# Changing a minibinder against a tail protein

The starting design is an 80-residue minibinder that lays its first strand alongside a strand of its target, a tail protein from metagenomic data (possibly just one domain of it). All structures here are computed rather than measured, as is every judgment of whether a change helps, harms or preserves binding.

Target sequence: MAIGLESRNCVDYATLAVSSTAVGLDSASPTLTAGHTVKRAIITVETDSVRFRMDGTDPTGSEGQLLYKDDVLDFTDANYESVLKAIKFIRVTTDAALKIHYLD

Starting binder: MSAMLIIYSPRSIRFLVRDEDGKPVYIVLPQDGSPLEPAPVPGSGMSAEERRAVLEAFRSSPAALERLVRRRDEFRRARQ

Co-folded model of the target and the binder:
């Protein structure tokens, strides 16, 4: 039985400013922390490069995975909620922004 | 072997997979037609040899490659 084959509802949207201090998604989005079921998250990097870590350690300008402006992260597994709560971002050079869509 | 994260960039697509110990590695699909390559995930502790082994396991899984290509095509359509 296939239910909701075209139903990819955006259940929340957020903009996260990324500056000199490592920031997480759950500090900016009540949907992620409010127990809402999120099956997919799509994140676009804007303005400038950022670094991120998913292991619970804060990234720095030189430690973490590099993302360039216009890169798109697609978290595609419904069991990624714990990773989305742990992931942290920081700027590399100048302030950047993430545009985040949470889908069910 | 399934992906938890896909990173779309103009030059490549990075497909995050985990080995049997749960250590993450990227499988990189270059947009220019170059062969798949492994890439490190900071903090994973995985050696270059271990990353190559994960790539070979990924290559032997037709379902995993098909899933990556389908996600790429969906992403490209959404941008048009």
């Amino acid at each position: 039985m296939a239910i909701g084959l075209e139903s990819r509802n955006c259940v929340d949207y957020a903009t996260l400013a990324v500056s000199s201090t490592a920031v997480g998604l759950d500090s900016a989005s009540p949907t992620l922390t409010a127990g809402h079921t999120v099956k997919r998250a799509i994140i676009t990097v804007e303005t400038d490069s950022v670094r991120f870590r998913m292991d619970g350690t804060d990234p720095t300008g030189s430690e973490g995975q590099l993302l360039y402006k216009d890169d798109v992260l697609d978290f595609t597994d419904a069991n990624y909620e714990s990773v989305l709560k742990a992931i942290k971002f920081i700027r590399v050079t100048t302030d950047a922004a993430l545009k985040i869509h949470y889908l069910d | 072997m399934s992906a938890m994260l896909i990173i779309y960039s103009p030059r490549s697509i990075r497909f995050l997979v985990r080995d049997e110990d749960g250590k993450p590695v990227y499988i990189v699909l270059p947009q220019d037609g170059s062969p798949l390559e492994p890439a490190p995930v900071p903090g994973s502790g995985m050696s270059a040899e271990e990353r190559r082994a994960v790539l070979e396991a990924f290559r032997s899984s037709p379902a995993a490659l098909e899933r990556l290509v389908r996600r790429r095509d969906e992403f490209r359509r959404a941008r048009q």

The binder's Met4, Ile6 and Tyr8 form backbone hydrogen bonds with the target's Thr76, Asp74 and Val72. Between them, Leu5 and Ile7 rest on a hydrophobic patch made of the target's Phe52, Met54, Leu67, Leu73 and Phe75. The binder's Ser9 and Arg14 meet the target's Asp71, its Tyr26 and Pro42 lie against the target's Gln65, and its second helix reaches the target's Val72 and Thr76.

Every change is made to the binder. Each mutant is built from and compared with the current lead, initially the starting design.

## 1. I6T, Y26H and P40D

Do I6T, Y26H and P40D leave binding intact? No, predicted affinity drops.

In the current lead, first-strand Ile6 pairs with the target's Asp74 and packs against its Thr76. Tyr26, on the third strand, leans on the target's Gln65, which the loop residue Pro40 only grazes. The changes trade hydrophobic surface for polar groups, which may loosen this packing. The mutant cannot be placed reliably on the target, and no single change can be blamed.

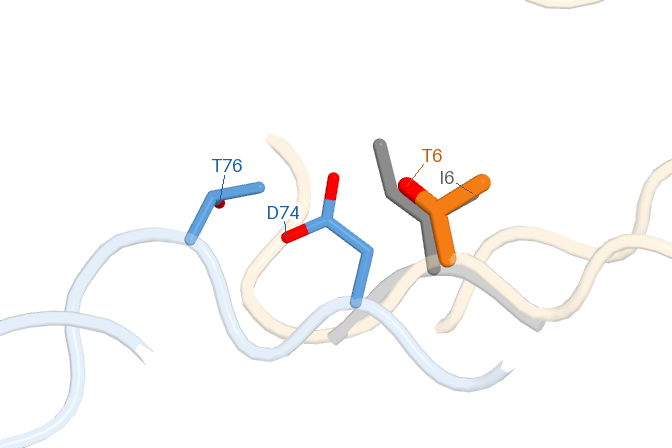
I6T beside the target's Asp74 and Thr76, with the old side chain gray, the new one orange and target residues blue. Here and below, any dashes link polar atoms that lie close in one sampled model; only those that persist from model to model count as bonds in the text.

## 2. I7A, Y8Q and F75I

Is the mutant with I7A, Y8Q and F75I worth pursuing? No, it is predicted to bind worse.

Ile7 normally rests on the target's Phe52 and Leu67, Tyr8 on its Val72 and Asp74, and the binder's helical Phe75 on that same Val72. Shortening Ile7 and removing both rings plausibly strips too much nonpolar cover from this region, though no dependable model of the complex is available to confirm it.

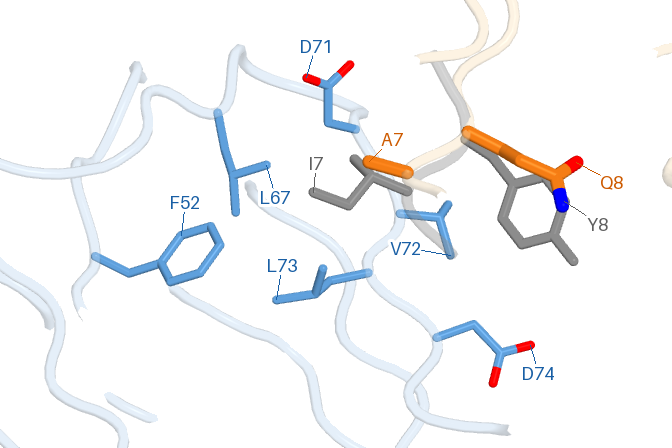
Y8Q and I7A with the target's Phe52, Leu67 and Asp71 through Asp74.

## 3. L5A

Compared with the current lead, does L5A improve binding? No, predicted binding is on a par.

First-strand Leu5 touches the target's Met54, Leu73 and Phe75 and makes a backbone hydrogen bond to its Tyr80. Alanine keeps only the Phe75 contact, and Ser9 loses its bond to the target's Asp71. Meanwhile Ile7 reaches the target's Leu73 and Arg14 bonds to its Leu66 backbone, perhaps compensating. The starting design stays in front.

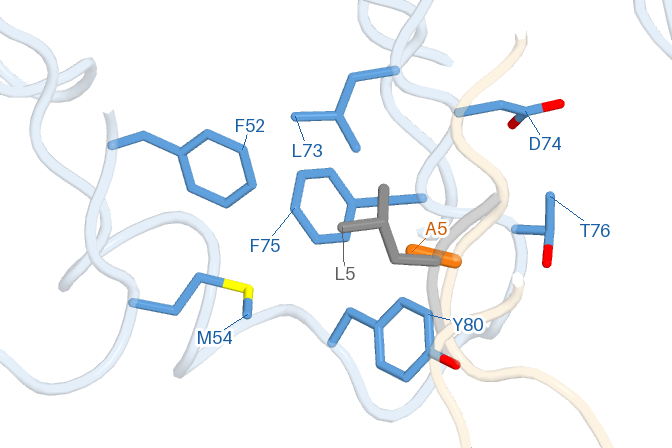
L5A among the target's Phe52, Met54, Leu73, Phe75 and Tyr80.

## 4. S9P

Does S9P bring about stronger binding? No, modelled binding weakens.

Ser9, in the loop after the first strand, hydrogen-bonds to the target's Asp71. With proline, the binder's placement becomes uncertain. L5A loses that bond without a net penalty, so proline's rigid ring and missing backbone NH may matter more, by distorting the exit from the paired strand.

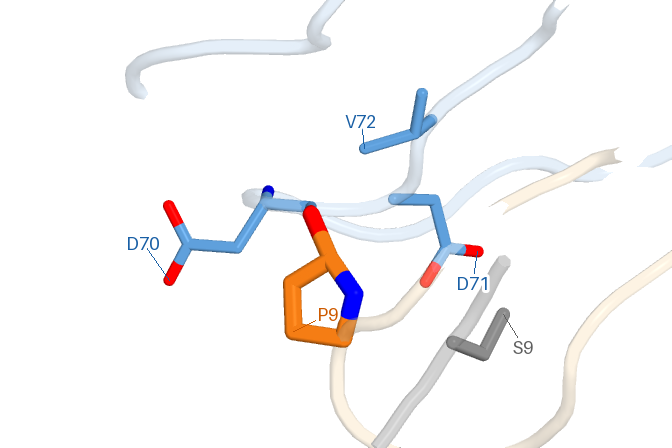
S9P near the target's Asp70, Asp71 and Val72.

## 5. I6E and R14L

Is this binder improved by I6E and R14L? It appears not; predicted binding worsens.

Glutamate puts a negative charge where Ile6 pairs with the target's acidic Asp74. Leucine on the second strand cannot replace Arg14's salt bridge to the target's Asp71. Either could hurt against this acidic stretch, but they come together, and no convincing bound arrangement emerges.

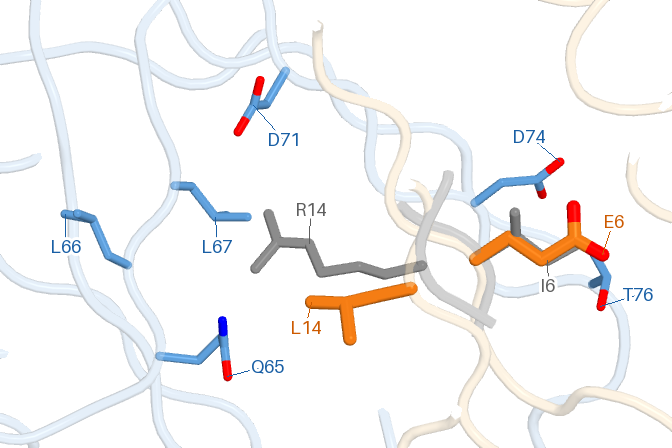
I6E and R14L with the target's Gln65, Leu66, Leu67, Asp71, Asp74 and Thr76.

## 6. L5M

Does L5M leave binding intact? Yes, computed affinity is about the same.

Flexible, nonpolar methionine keeps leucine's packing against the target's Met54, Leu73 and Phe75 and extends to its Phe52, though the bond to its Tyr80 disappears. The binder's Ile7 also gains the target's Leu73. Together with L5A, this suggests some latitude in size at position 5. Leucine is retained.

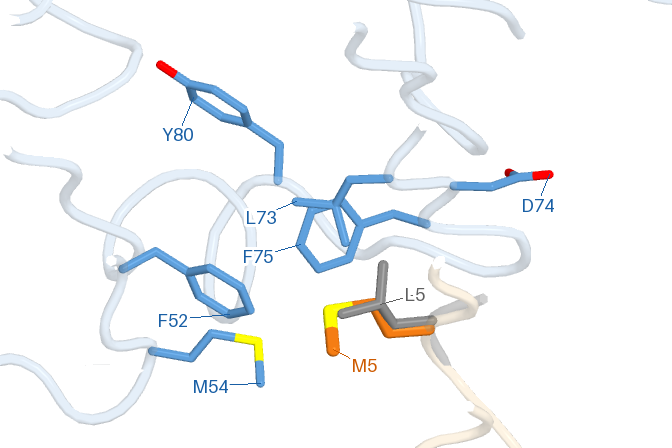
L5M against the target's Phe52, Met54, Leu73 and Phe75.

## 7. Y26F, P42E and S60N

Is the mutant with Y26F, P42E and S60N worth pursuing? Yes, it is predicted to bind better, and it becomes the current lead.

Phe26 lacks tyrosine's hydroxyl but still lies against the target's Gln65. Loop position 42 moves from that Gln65 to the target's Arg53 and Gly64, where glutamate may suit the arginine but sits near the like-charged Glu63. Position 60, also in a loop, has no lasting target contact either way. Arg14 gains a bond to the target's Leu66 backbone, while Ile6 leaves its Thr76. The credit belongs to the combination.

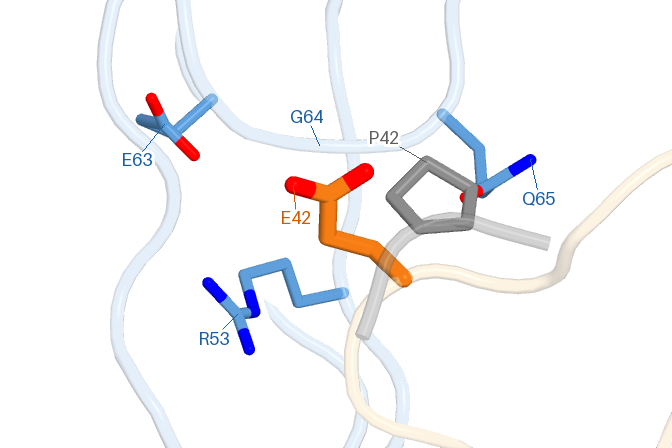
P42E beside the target's Arg53, Glu63, Gly64 and Gln65.

## 8. V41T

Compared with the current lead, does V41T improve binding? No, predicted binding declines.

The loop residue Val41 just brushes the target's Gln65. Threonine brushes both Gln65 and Met54, and the binder's Arg14 gains a hydrogen bond to that Gln65. These contacts do not explain the decline, although a hydroxyl may be unwelcome where valine has a methyl group.

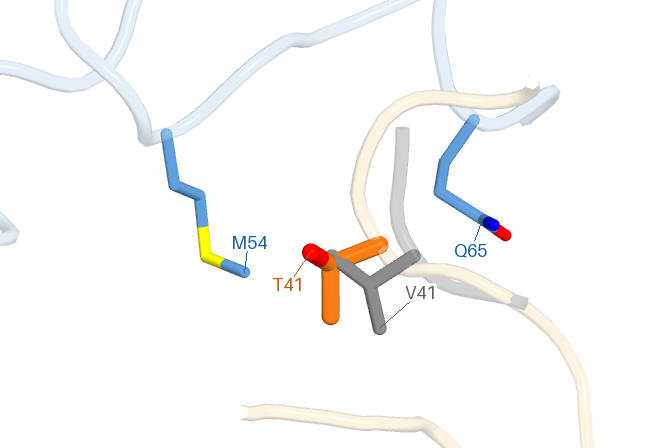
V41T near the target's Met54 and Gln65.

## 9. E42P

Does E42P bring about stronger binding? No; modelled binding roughly matches the current lead, which keeps Glu42.

The restored proline still packs against the target's Arg53 and Gly64, adds its Gln65 and removes the like-charge pairing with its Glu63. Ser9 loses its bond to the target's Asp71. Glutamate thus seems dispensable, pointing to Y26F, S60N or both for the earlier gain.

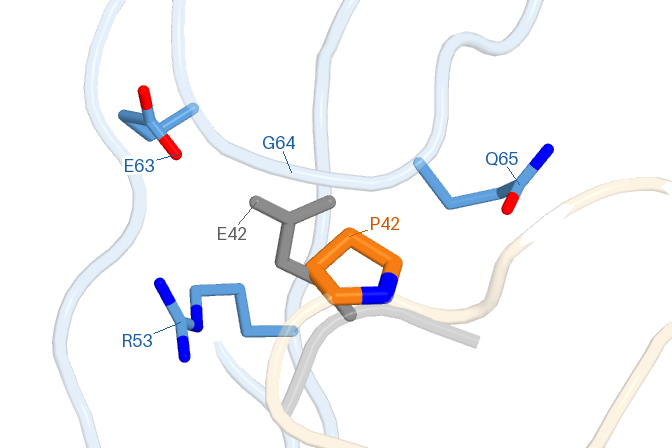
E42P with the target's Arg53, Glu63, Gly64 and Gln65.

## 10. S2E and P10K

Is this binder improved by S2E and P10K? It appears so; predicted binding rises, and both changes are carried forward.

Both sit in loops. Position 2 stays clear of steady target contact, and Lys10, like proline, only skims the target's Asp71. Elsewhere, Ile6 regains the target's Thr76 and Glu42 bonds to its Gly64 backbone. A positive charge near Asp71 or a freer loop could help, but neither change is tested alone.

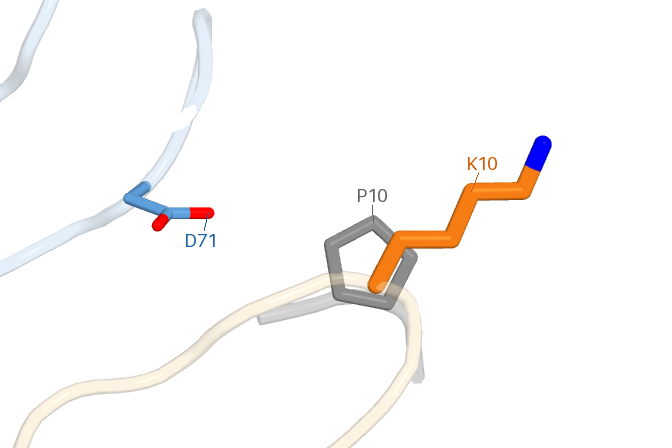
P10K near the target's Asp71.

## 11. A3G, L5Y and P40F

Do A3G, L5Y and P40F leave binding intact? No, predicted affinity drops sharply.

In the current lead, the loop residues Ala3 and Pro40 make backbone hydrogen bonds to the target's Thr76 and Gln65, respectively, while Leu5 rests on its Phe52, Leu73 and Phe75. The mutant has no trustworthy bound structure. Tyrosine may be too bulky or polar for a site that accepts alanine and methionine, but glycine's flexibility or phenylalanine's bulk could also be responsible.

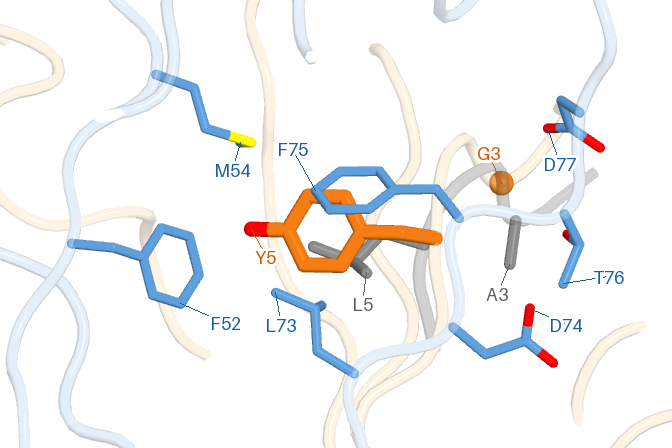
L5Y and A3G with the target's Phe52, Met54 and Leu73 through Asp77.

## 12. A3V

Is the A3V mutant worth pursuing? Not for binding, which is predicted to be essentially unchanged.

Valine preserves the hydrogen bond to the target's Thr76, as befits a contact made through the backbone. Leu5 picks up the target's Asp74, and Glu42 loses its bond to the target's Gly64. The current lead keeps alanine.

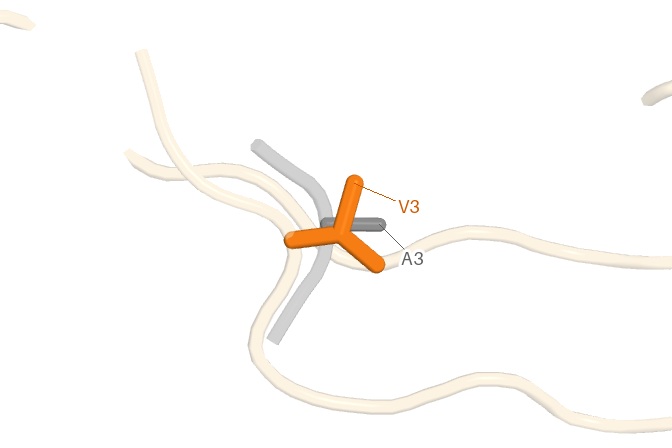
A3V, with no target residue close enough to be drawn.

## 13. Q31L

Compared with the current lead, does Q31L improve binding? Yes, predicted binding improves, and this mutant takes over.

Neither glutamine nor leucine at this loop position holds a target contact. The difference appears on the binder's second helix, where Arg79 now packs against the target's Thr44 and Asp70 and forms a salt bridge with the aspartate. Leucine may act indirectly by settling that helix, though the contacts do not show how.

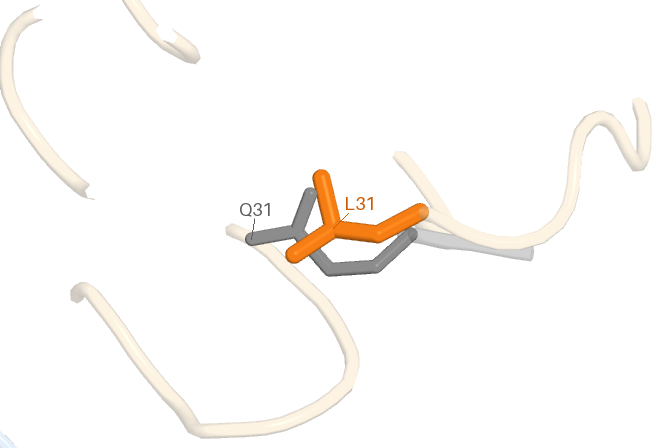
Q31L, with no target residue near enough to appear.

## 14. F15H, D21N and R79L

Do F15H, D21N and R79L bring about stronger binding? No, modelled binding weakens.

Positions 15, on the second strand, and 21, in a loop, make no steady target contact before or after. Uncharged Leu79 gives up arginine's salt bridge and packing, and the binder's Phe75 slips off the target's Val72. Loss of the helix's grip is a likely cause, although the other changes could disturb the fold.

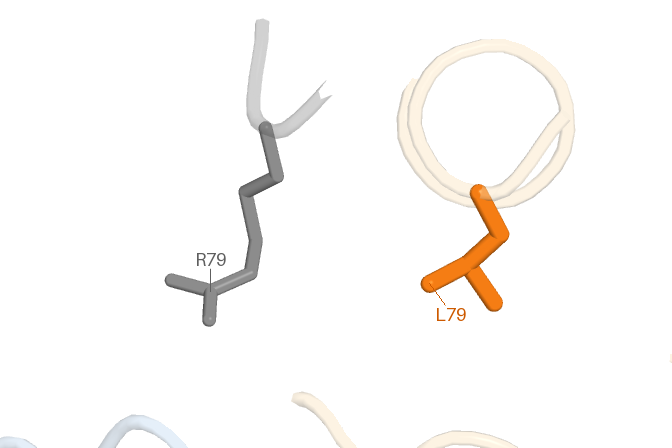
R79L, with the old binder laid onto the new pose and no target residue close enough to be drawn.

## 15. E74A and R79L

Is this binder improved by E74A and R79L? It appears not; predicted binding worsens.

Position 74, on the binder's second helix, has no steady target contact as glutamate or alanine. Leu79 again loses the target's Thr44 and Asp70, and the binder's Phe75 again leaves the target's Val72. The same losses with different companions strengthen the case against R79L without isolating it.

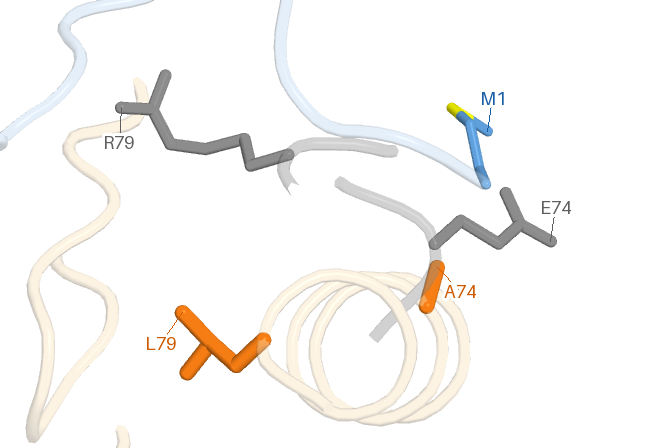
R79L and E74A with the target's Met1, the old binder laid onto the new pose.

## 16. A3V, V25I and F75W

Do A3V, V25I and F75W leave binding intact? No, predicted affinity drops.

Val3 keeps the backbone bond to the target's Thr76, Leu5 gains its Asp74, and third-strand position 25 remains out of steady contact. The binder's Phe75 packs against the target's Ile42 and Val72, but tryptophan holds neither, and Arg79 loses its contacts too. Since A3V alone is neutral in an earlier lead, the larger ring displacing the helix is a reasonable inference, though V25I may contribute.

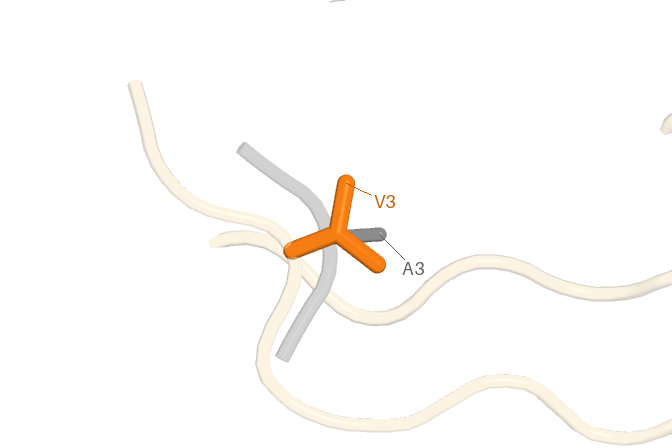
A3V in this mutant, with no target residue near enough to be shown.

## The best design

The best design is the mutant from trial 13, carrying S2E, P10K, Y26F, Q31L, P42E and S60N. It is predicted to bind far better than the starting design, and its interface is modelled with confidence.

Final binder: MEAMLIIYSKRSIRFLVRDEDGKPVFIVLPLDGSPLEPAPVEGSGMSAEERRAVLEAFRNSPAALERLVRRRDEFRRARQ

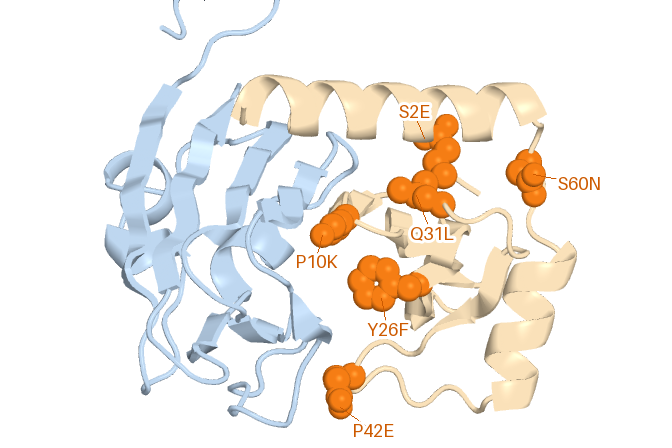
The whole final complex, with the target pale blue, the binder pale orange and side chains that differ from the start as orange spheres.

## What this target wants

The predictions favor a binder strand whose positions 4, 6 and 8 pair with the backbone of the target's Thr76, Asp74 and Val72. Nonpolar side chains at binder positions 5 and 7, helped by Leu16, cover the target's hydrophobic patch. Position 5 accepts alanine, leucine or methionine. Ile6, Ile7 and Tyr8 are best kept, although they are only ever changed in combinations.

Around that strand, the models favor the binder's Arg14 and Arg79 facing the target's Asp71 and Asp70, and phenylalanine at binder position 75 against the target's Ile42 and Val72. The binder's Phe26 and its loop at positions 40 to 42 meet the target's Gln65, with either proline or glutamate serving at 42. Leu31 helps without a steady target contact.

The predictions argue against proline at binder position 9 and threonine at 41. Less certainly, because these come with other changes, they disfavor polar or acidic residues at 6, aromatic bulk at 5 or 40, replacing the binder's Phe75, and trading Arg14 or Arg79 for leucine.